Designing a minibinder for flagellar assembly factor FliW

The target is flagellar assembly factor FliW from Armatimonadota, possibly a single domain of it.

Target sequence: MTILGTRFGDIDYSADDIITFEDGMIGFPKHHRYILLNTKPDTAFRWLQSLDEPTLAFLVAFPEMLVSGYSPLIDDRSVSELELTEECPKLLLTTVTIPPGKPNDMTTNLLGPIIVNGATMKAKQVVLQDDAYTVRHRVFAVTEKVAERAVA

Starting binder: NSENLSKKQIKDIKELIKIMKKYYEAQENGESSDVKSKIFKKAGKQLAKVLRSLSKDQIDDLFDYIIENAAEYLLIFHAVYVYVQREHPEIFQ

The two are predicted to dock like this:
């Protein structure tokens, strides 16, 4: 299968790659089918490309690679809707916001994760009820700490 | 955004991406710290070359290019960017 005319060109995908959002992303309720691009293992960023609208894609991050111990508590309704079990593979993604003119200050929304059931490929963007996480976590904080240690 | 970069600037950024890809592969292959450090410093030299060719207005265009064309290497890119800030602070004046 191929989606034509994305910002990344024409993209080939299989049915097994399709991530289905029954309710869509927040702000995009009518777009239900997505794929992840840039799938190299152990890398923190992906593009979440809509299959319903070729010009729609979100830059997303794996929050577990940016924040040690990121472990959101998922509400019971979302657990039921996504058919989550203890055993199923789970994927957590968070959208990235790039402030105009200040790309070094880009952030990710830790309060609004996307949760994917890796067995069913069902996904939902949730708003966490726990205020422990911020909507504007700086994605480059981790690389700034590495540079500071190298100076010391 | 990325349309504001010259063909020469884009060529130099593509070379940076190739070096960052080699750094990623060295990490995945479990290469020694010495091998990874040499590749990382080579990426630093290439990024410094890119940054010296940019106007201050084009820093956003650089980030946009990396985000759109090499998002998987974005953390590597930023680590190299911070290294260059430390090693060549004159570029950022």
């Amino acid at each position: 299968m191929t989606i034509l005319g994305t910002r990344f060109g024409d993209i080939d995908y299989s049915a097994d790659d399709i991530i289905t959002f029954e309710d869509g992303m927040i702000g995009f309720p009518k777009h239900h089918r997505y794929i992840l691009l840039n799938t190299k293992p152990d890398t923190a960023f992906r593009w979440l490309q809509s299959l319903d609208e070729p010009t729609l894609a979100f830059l997303v991050a794996f929050p577990e690679m940016l924040v040690s111990g990121y472990s959101p508590l998922i509400d019971d309704r979302s657990v039921s809707e996504l058919e989550l079990t203890e055993e199923c593979p789970k994927l957590l993604l968070t959208t990235v916001t790039i402030p105009p003119g200040k790309p070094n200050d880009m952030t990710t929304n830790l309060l609004g994760p996307i949760i994917v059931n890796g067995a069913t490929m069902k996904a939902k963007q949730v708003v966490l009820q726990d205020d422990a996480y911020t909507v504007r976590h700086r994605v480059f904080a981790v690389t700034e700490k590495v540079a500071e240690r190298a100076v010391a | 955004n990325s349309e504001n970069l010259s063909k020469k600037q884009i060529k130099d950024i593509k070379e940076l991406i190739k070096i960052m890809k080699k750094y990623y592969e060295a990490q995945e292959n479990g290469e020694s710290s010495d091998v990874k450090s040499k590749i990382f410093k080579k990426a630093g030299k290439q990024l410094a070359k890119v940054l010296r060719s940019l106007s201050k207005d084009q820093i956003d265009d650089l980030f946009d290019y990396i985000i759109e064309n090499a998002a998987e290497y974005l953390l590597i890119f930023h680590a190299v960017y911070v290294y260059v800030q430390r090693e060549h602070p004159e570029i950022f004046q």

Every structure and binding outcome here is a computational prediction, and none comes from an experiment.

Each trial alters the best binder so far, called the parent, which at first is the starting design. Ala71, in the loop before the binder's fourth helix, just grazes the target's Asn38, Phe45, Trp47 and Leu59. After Ala71Pro, how does predicted binding compare with the parent's? It is far worse, and the model finds no reliable placement for the binder. Proline restricts the backbone and removes its amide hydrogen, which this loop may not tolerate.

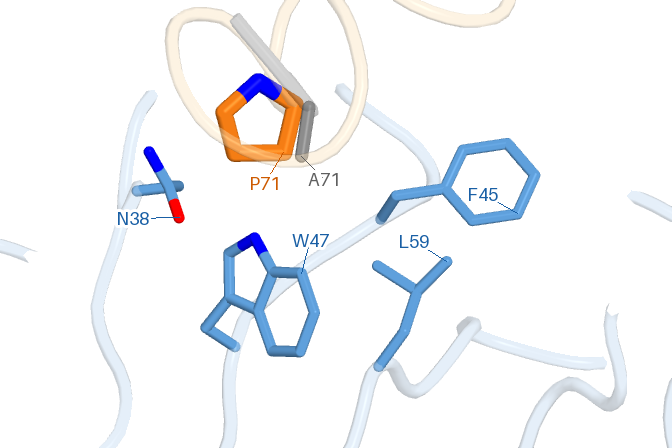
Ala71Pro overlaid on the parent's pose near target Asn38, Phe45 and Trp47, with the old side chain gray, the new one orange and target residues blue. In every panel, a dashed line is a polar contact in that particular model; the text follows the consensus of the predictions, so the two can differ.

Tyr24, in the binder's first helix, rests on target Lys40 and Thr43 and hydrogen-bonds to the backbone of Pro41. His78, in the fourth, hydrogen-bonds to target Asn104 and Thr143 and lies against Phe140. True or false: Tyr24Lys with His78Gln raises predicted affinity. False, it falls steeply, and no dependable complex emerges. Both changes remove a ring that packs and hydrogen-bonds, so either could be responsible.

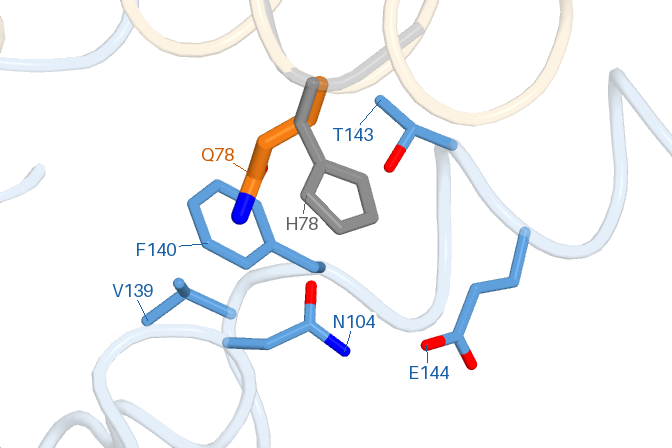
His78Gln overlaid on the parent's pose, by target Asn104, Phe140 and Thr143.

Arg86, late in the fourth helix, leans on target Val151. Does Arg86Tyr, together with Ala71Ser in the loop, leave predicted affinity intact? No, it drops sharply. The binder docks differently: Ser71 has no lasting partner, while Tyr86 meets target Phe28, Thr55 and Leu56 and hydrogen-bonds to Thr55. New contacts need not compensate for a disturbed interface.

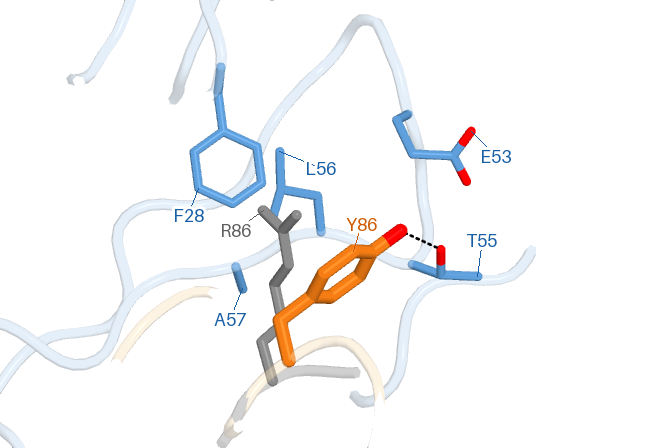
Arg86Tyr by target Phe28, Thr55 and Leu56, with the parent overlaid on the variant's pose.

Glu28, in the first helix, sits near a like charge, the target's Asp42. So if we introduce Glu28Arg, with Ala71Gln in the loop and His78Ile at the histidine bonded to target Asn104 and Thr143, does predicted binding go down? Yes, a long way, leaving the pose uncertain. Arginine ought to suit Asp42, but isoleucine cannot make histidine's hydrogen bonds and glutamine may crowd the loop, which could mask any benefit.

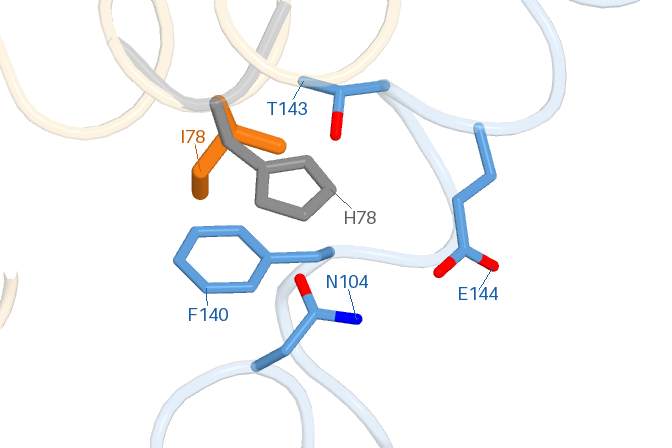
His78Ile overlaid on the parent's pose, by target Asn104, Phe140 and Thr143.

Leu75, in the fourth helix, nestles among the target's Ala44, Phe45, Leu66, Phe140, Val142 and Thr143. How does Leu75Arg compare with the parent in predicted binding? It is much weaker, with no trustworthy pose. This pocket is largely nonpolar, and burying a charge there is probably costly.

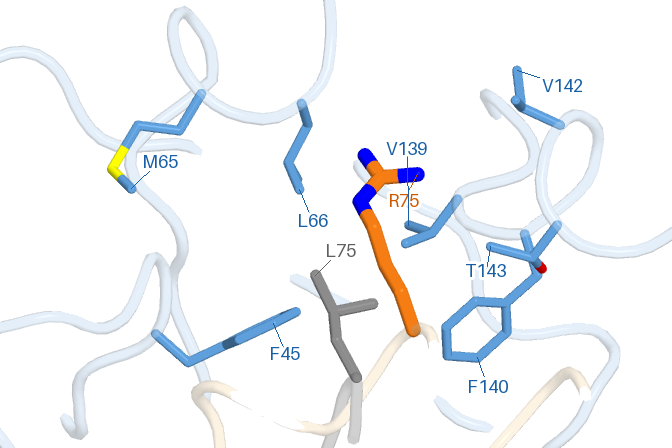
Leu75Arg by target Phe45, Leu66, Phe140 and Val142.

Ile67, in the third helix, touches target Trp47, Leu59, Ile98 and Met106, and its backbone hydrogen-bonds to Trp47. True or false: Ile67Gly, with Leu75His in the nonpolar pocket, boosts predicted affinity. False, it plunges, and the binder cannot be placed with confidence. Glycine gives up the side-chain packing and histidine brings polarity into the pocket, though their effects cannot be separated.

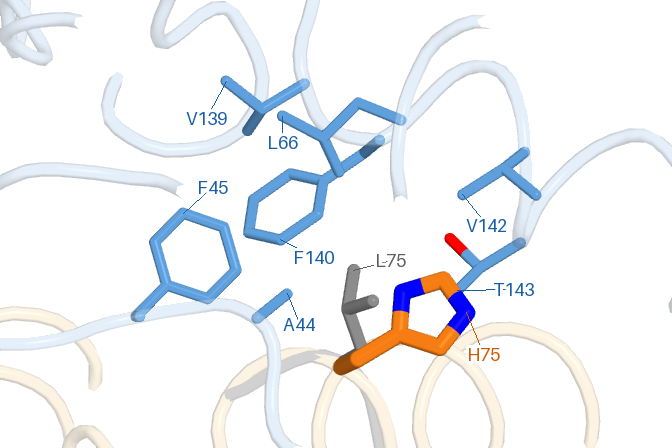
Leu75His overlaid on the parent's pose, by target Phe45, Leu66 and Phe140.

Asp60, in the third helix, lies against target Gly101 and Pro103, while Leu74, in the fourth, touches target Phe45 and Phe140. Does predicted affinity survive Asp60Trp and Leu74Met, with His78Lys beside target Asn104 and Thr143? No, it falls far, and no clear pose remains. Losing the histidine is a plausible cause, but so are the bulky tryptophan and the more flexible methionine.

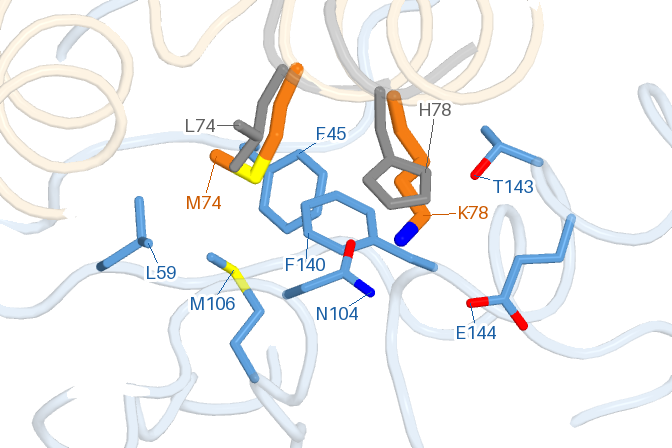
His78Lys and Leu74Met overlaid on the parent's pose, by target Phe45, Asn104, Phe140 and Thr143.

Glu68, in the third helix, only brushes target Arg7, Phe8 and Trp47. If we make Glu68Val, with Asp60Tyr by target Pro103 and Arg86Trp by target Val151, does predicted binding go down? Yes, heavily, with no convincing complex. The large rings may fit poorly, and valine is a weak helix former, but no contacts are available to decide the matter.

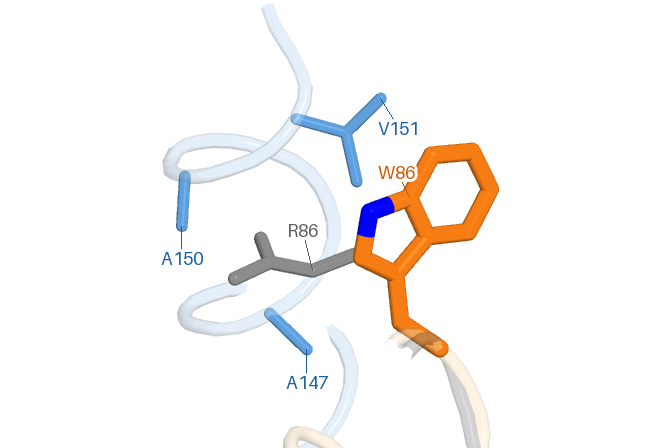
Arg86Trp overlaid on the parent's pose, by target Ala147, Ala150 and Val151.

Now pair His78Gln, at the hydrogen bonds to target Asn104 and Thr143, with Arg86Glu, next to target Val151. How does predicted binding compare? It is far poorer, and the placement is unreliable. Both variants with Gln78 have lost ground, suggesting that polarity cannot replace the ring, although neither tests that change alone.

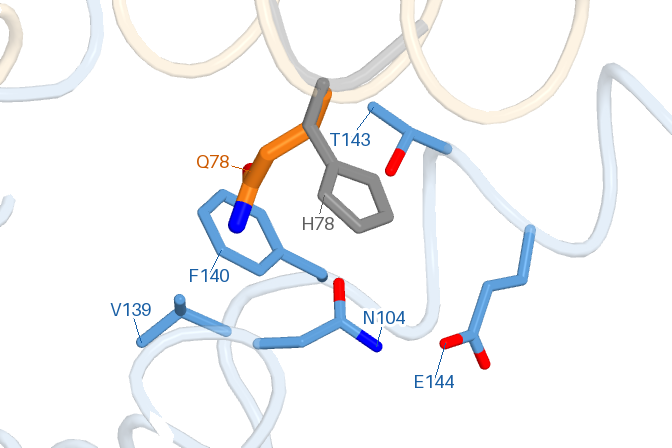
His78Gln overlaid on the parent's pose, by target Asn104, Phe140 and Thr143.

Glu72, in the binder's loop, hydrogen-bonds to target Asn38 and lies along Lys40 and Thr43. True or false: Glu72His, with Arg86Tyr by target Val151, improves predicted affinity. False, it declines greatly. The binder again shifts, leaving His72 without a steady contact and Tyr86 against target Phe28, Thr55 and Leu56, hydrogen-bonded to Thr55. Tyr86 is common to both shifted poses and may favor this other patch.

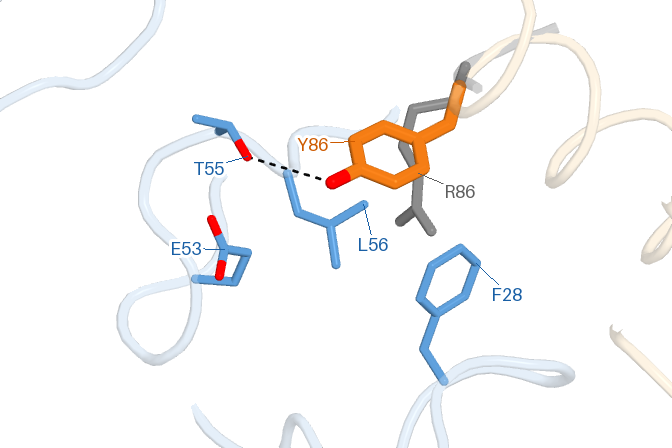
Arg86Tyr by target Phe28, Thr55 and Leu56, with the parent overlaid on the variant's pose.

Return to Tyr24 by target Lys40, His78 by target Asn104 and Arg86 by target Val151. Do Tyr24Asp, His78Trp and Arg86Val together leave predicted affinity intact? No, the loss is large, and the model settles on no pose. Aspartate probably cannot match tyrosine's reach and tryptophan may be too big, but the blame cannot be assigned.

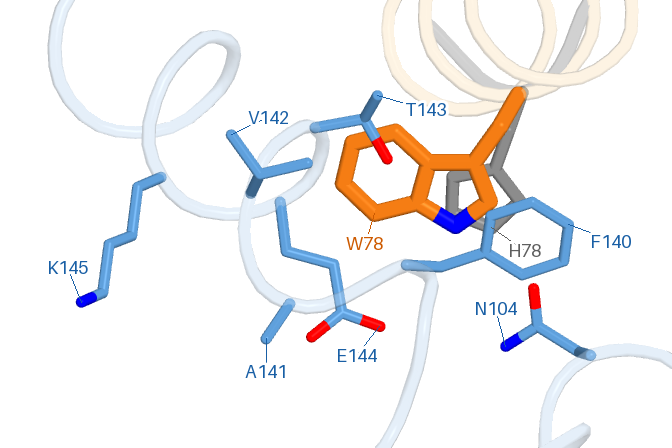
His78Trp overlaid on the parent's pose, by target Asn104, Phe140 and Thr143.

Glu28 still faces the negative charge of target Asp42. If we introduce Glu28Met, does predicted binding go down? No, it goes up, and this variant becomes the parent. Met28 rests against Asp42, although the binder's Ala79 loses touch with target Thr143. Trading charge repulsion for neutral packing is the likely benefit.

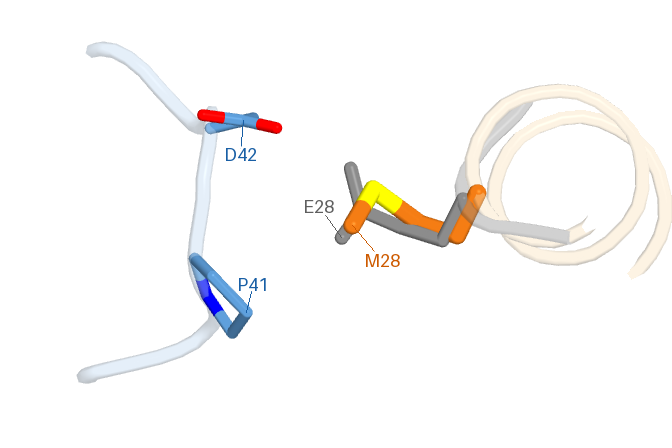
Glu28Met by target Pro41 and Asp42.

In this parent, Glu68 forms a salt bridge with target Arg7, and Arg86 has no persistent contact. After Glu68Leu and Arg86Lys, how does predicted binding compare? It is better, and both changes are carried forward. Leu68 lies against target Phe8, Lys86 skims target Glu148, and the binder's Ala79 regains target Thr143. Nonpolar packing may be worth more here than a salt bridge competing with water, but the credit belongs to the pair.

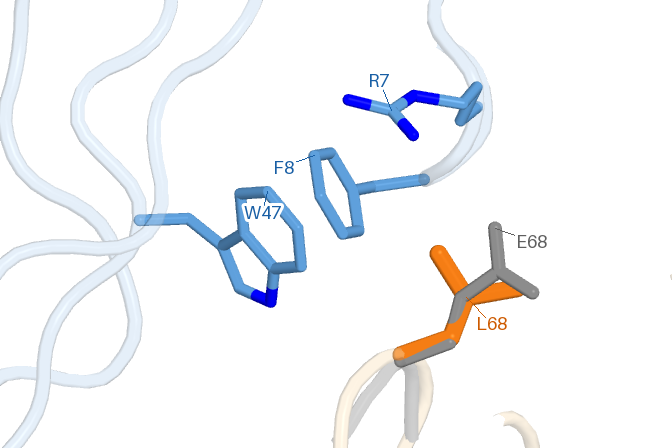
Glu68Leu by target Arg7, Phe8 and Trp47.

Met28 touches target Asp42, Lys36 in the second helix has no regular partner, and His78 keeps its bonds to target Asn104 and Thr143. True or false: Met28Lys, Lys36Leu and His78Gln raise predicted affinity. False, it drops severely, with no credible pose. Every variant lacking His78 has fared this way, which casts suspicion on that change without isolating it.

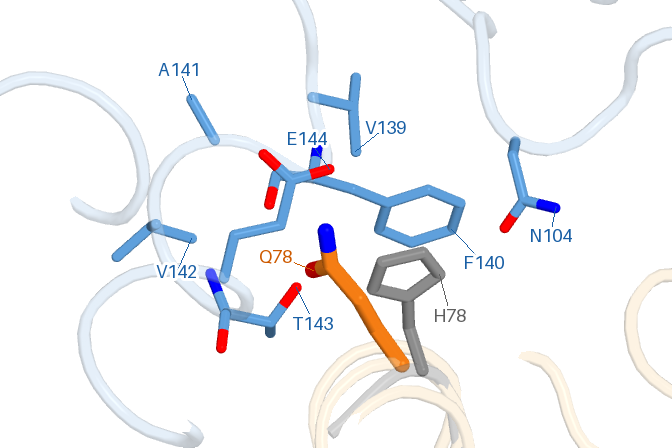
His78Gln overlaid on the parent's pose, by target Asn104, Phe140 and Thr143.

Glu72 remains hydrogen-bonded to target Asn38, beside Lys40 and Thr43. Does Glu72Leu leave predicted affinity intact? No, it falls drastically, and the docking becomes uncertain. Leucine can neither make that bond nor complement Lys40's positive charge, so this site seems to need glutamate's chemistry.

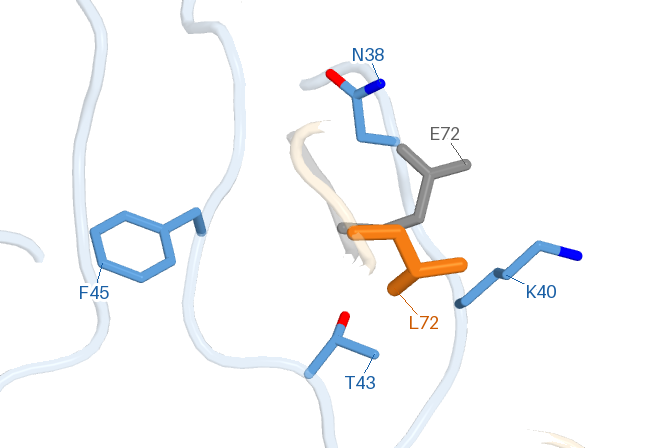
Glu72Leu overlaid on the parent's pose, by target Asn38, Lys40 and Thr43.

Tyr81, in the fourth helix, makes only glancing contact with target Asn104. If we combine Tyr81Thr with Glu72Arg, beside target Asn38 and Lys40, does predicted binding go down? Yes, by a wide margin, and no firm pose appears. Arginine could repel Lys40, consistent with a preference for glutamate, though Thr81 may also contribute.

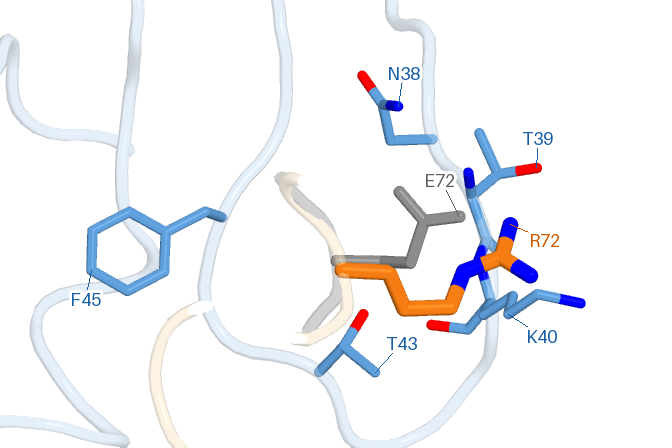
Glu72Arg overlaid on the parent's pose, by target Asn38, Lys40 and Thr43.

Leu75 still fills the pocket around target Phe45, Leu66 and Phe140. How does Leu75Gly compare in predicted binding? It is far worse, without a reliable complex. Glycine would empty the pocket and loosen the helix. Taken with arginine and histidine, this suggests a need for both bulk and nonpolar character.

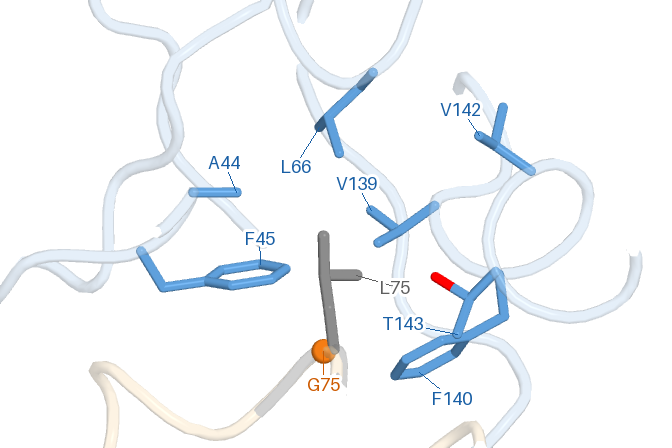
Leu75Gly by target Phe45, Leu66, Phe140 and Val142.

In the parent, Asp60 touches target Gly101 and Pro103 and hydrogen-bonds to Gly101's backbone. Phe63, also in the third helix, meets target Pro103 and Asn104, while Lys36 has no steady partner. True or false: Lys36Leu, Asp60Leu and Phe63Trp boost predicted affinity. True, it rises, and all three are kept. Leu60 retains the packing without the hydrogen bond, Trp63 also reaches target Phe140, and Leu36 stays unengaged. Elsewhere, the binder's Lys86 gains target Val151 and Ala79 loses target Thr143. Better nonpolar coverage around Pro103 is a plausible reason, but no single change can claim it.

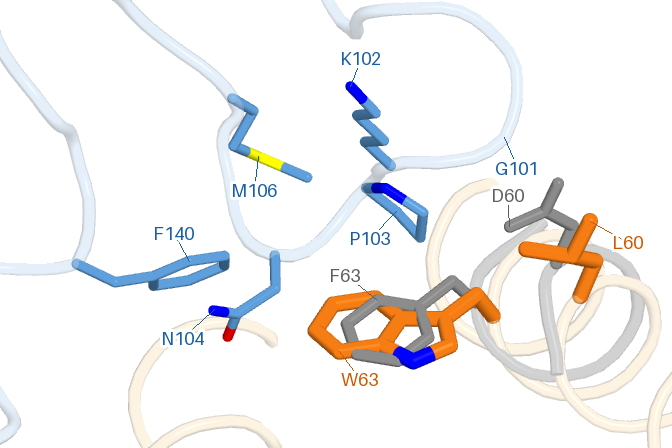
Phe63Trp and Asp60Leu by target Gly101, Pro103, Asn104 and Phe140.

This variant is the best overall. It carries Glu28Met, Lys36Leu, Asp60Leu, Phe63Trp, Glu68Leu and Arg86Lys, and is predicted to bind far better than the starting design, with a confidently modelled interface.

Final binder: NSENLSKKQIKDIKELIKIMKKYYEAQMNGESSDVLSKIFKKAGKQLAKVLRSLSKDQILDLWDYIILNAAEYLLIFHAVYVYVQKEHPEIFQ

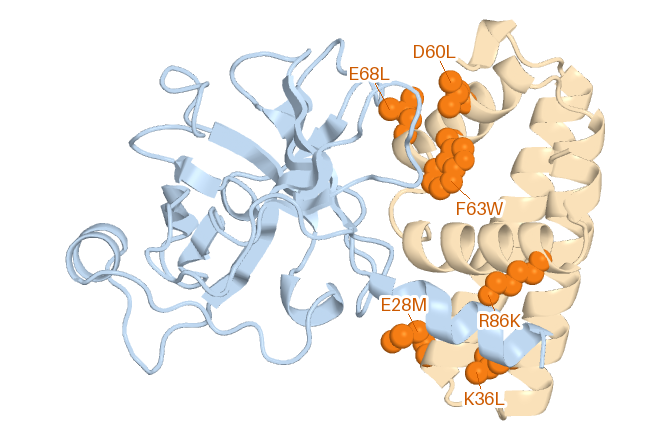
The final complex, with the target pale blue, the binder pale orange and side chains that differ from the start as orange spheres.

So what does this target want? The predictions favor a nonpolar center, with the binder's Leu75 filling the pocket by target Phe45, Leu66 and Phe140, supported by Leu74 and by Ile67 against target Trp47. They favor precise polar partners around it: Glu72 for target Asn38 and Lys40 and, on evidence from combined changes only, His78 for target Asn104 and Thr143 and Tyr24 for the backbone of target Pro41.

At the edges, they favor neutral methionine at binder position 28, opposite target Asp42. Leu60 and Trp63 around target Pro103, Leu68 against target Phe8 and Lys86 near target Val151 also look suitable, though each arrived with other changes. The predictions argue against charge or a cavity at binder position 75, proline at 71 and losing glutamate at 72, and more tentatively against replacing His78 or putting an aromatic ring at 60 or 86.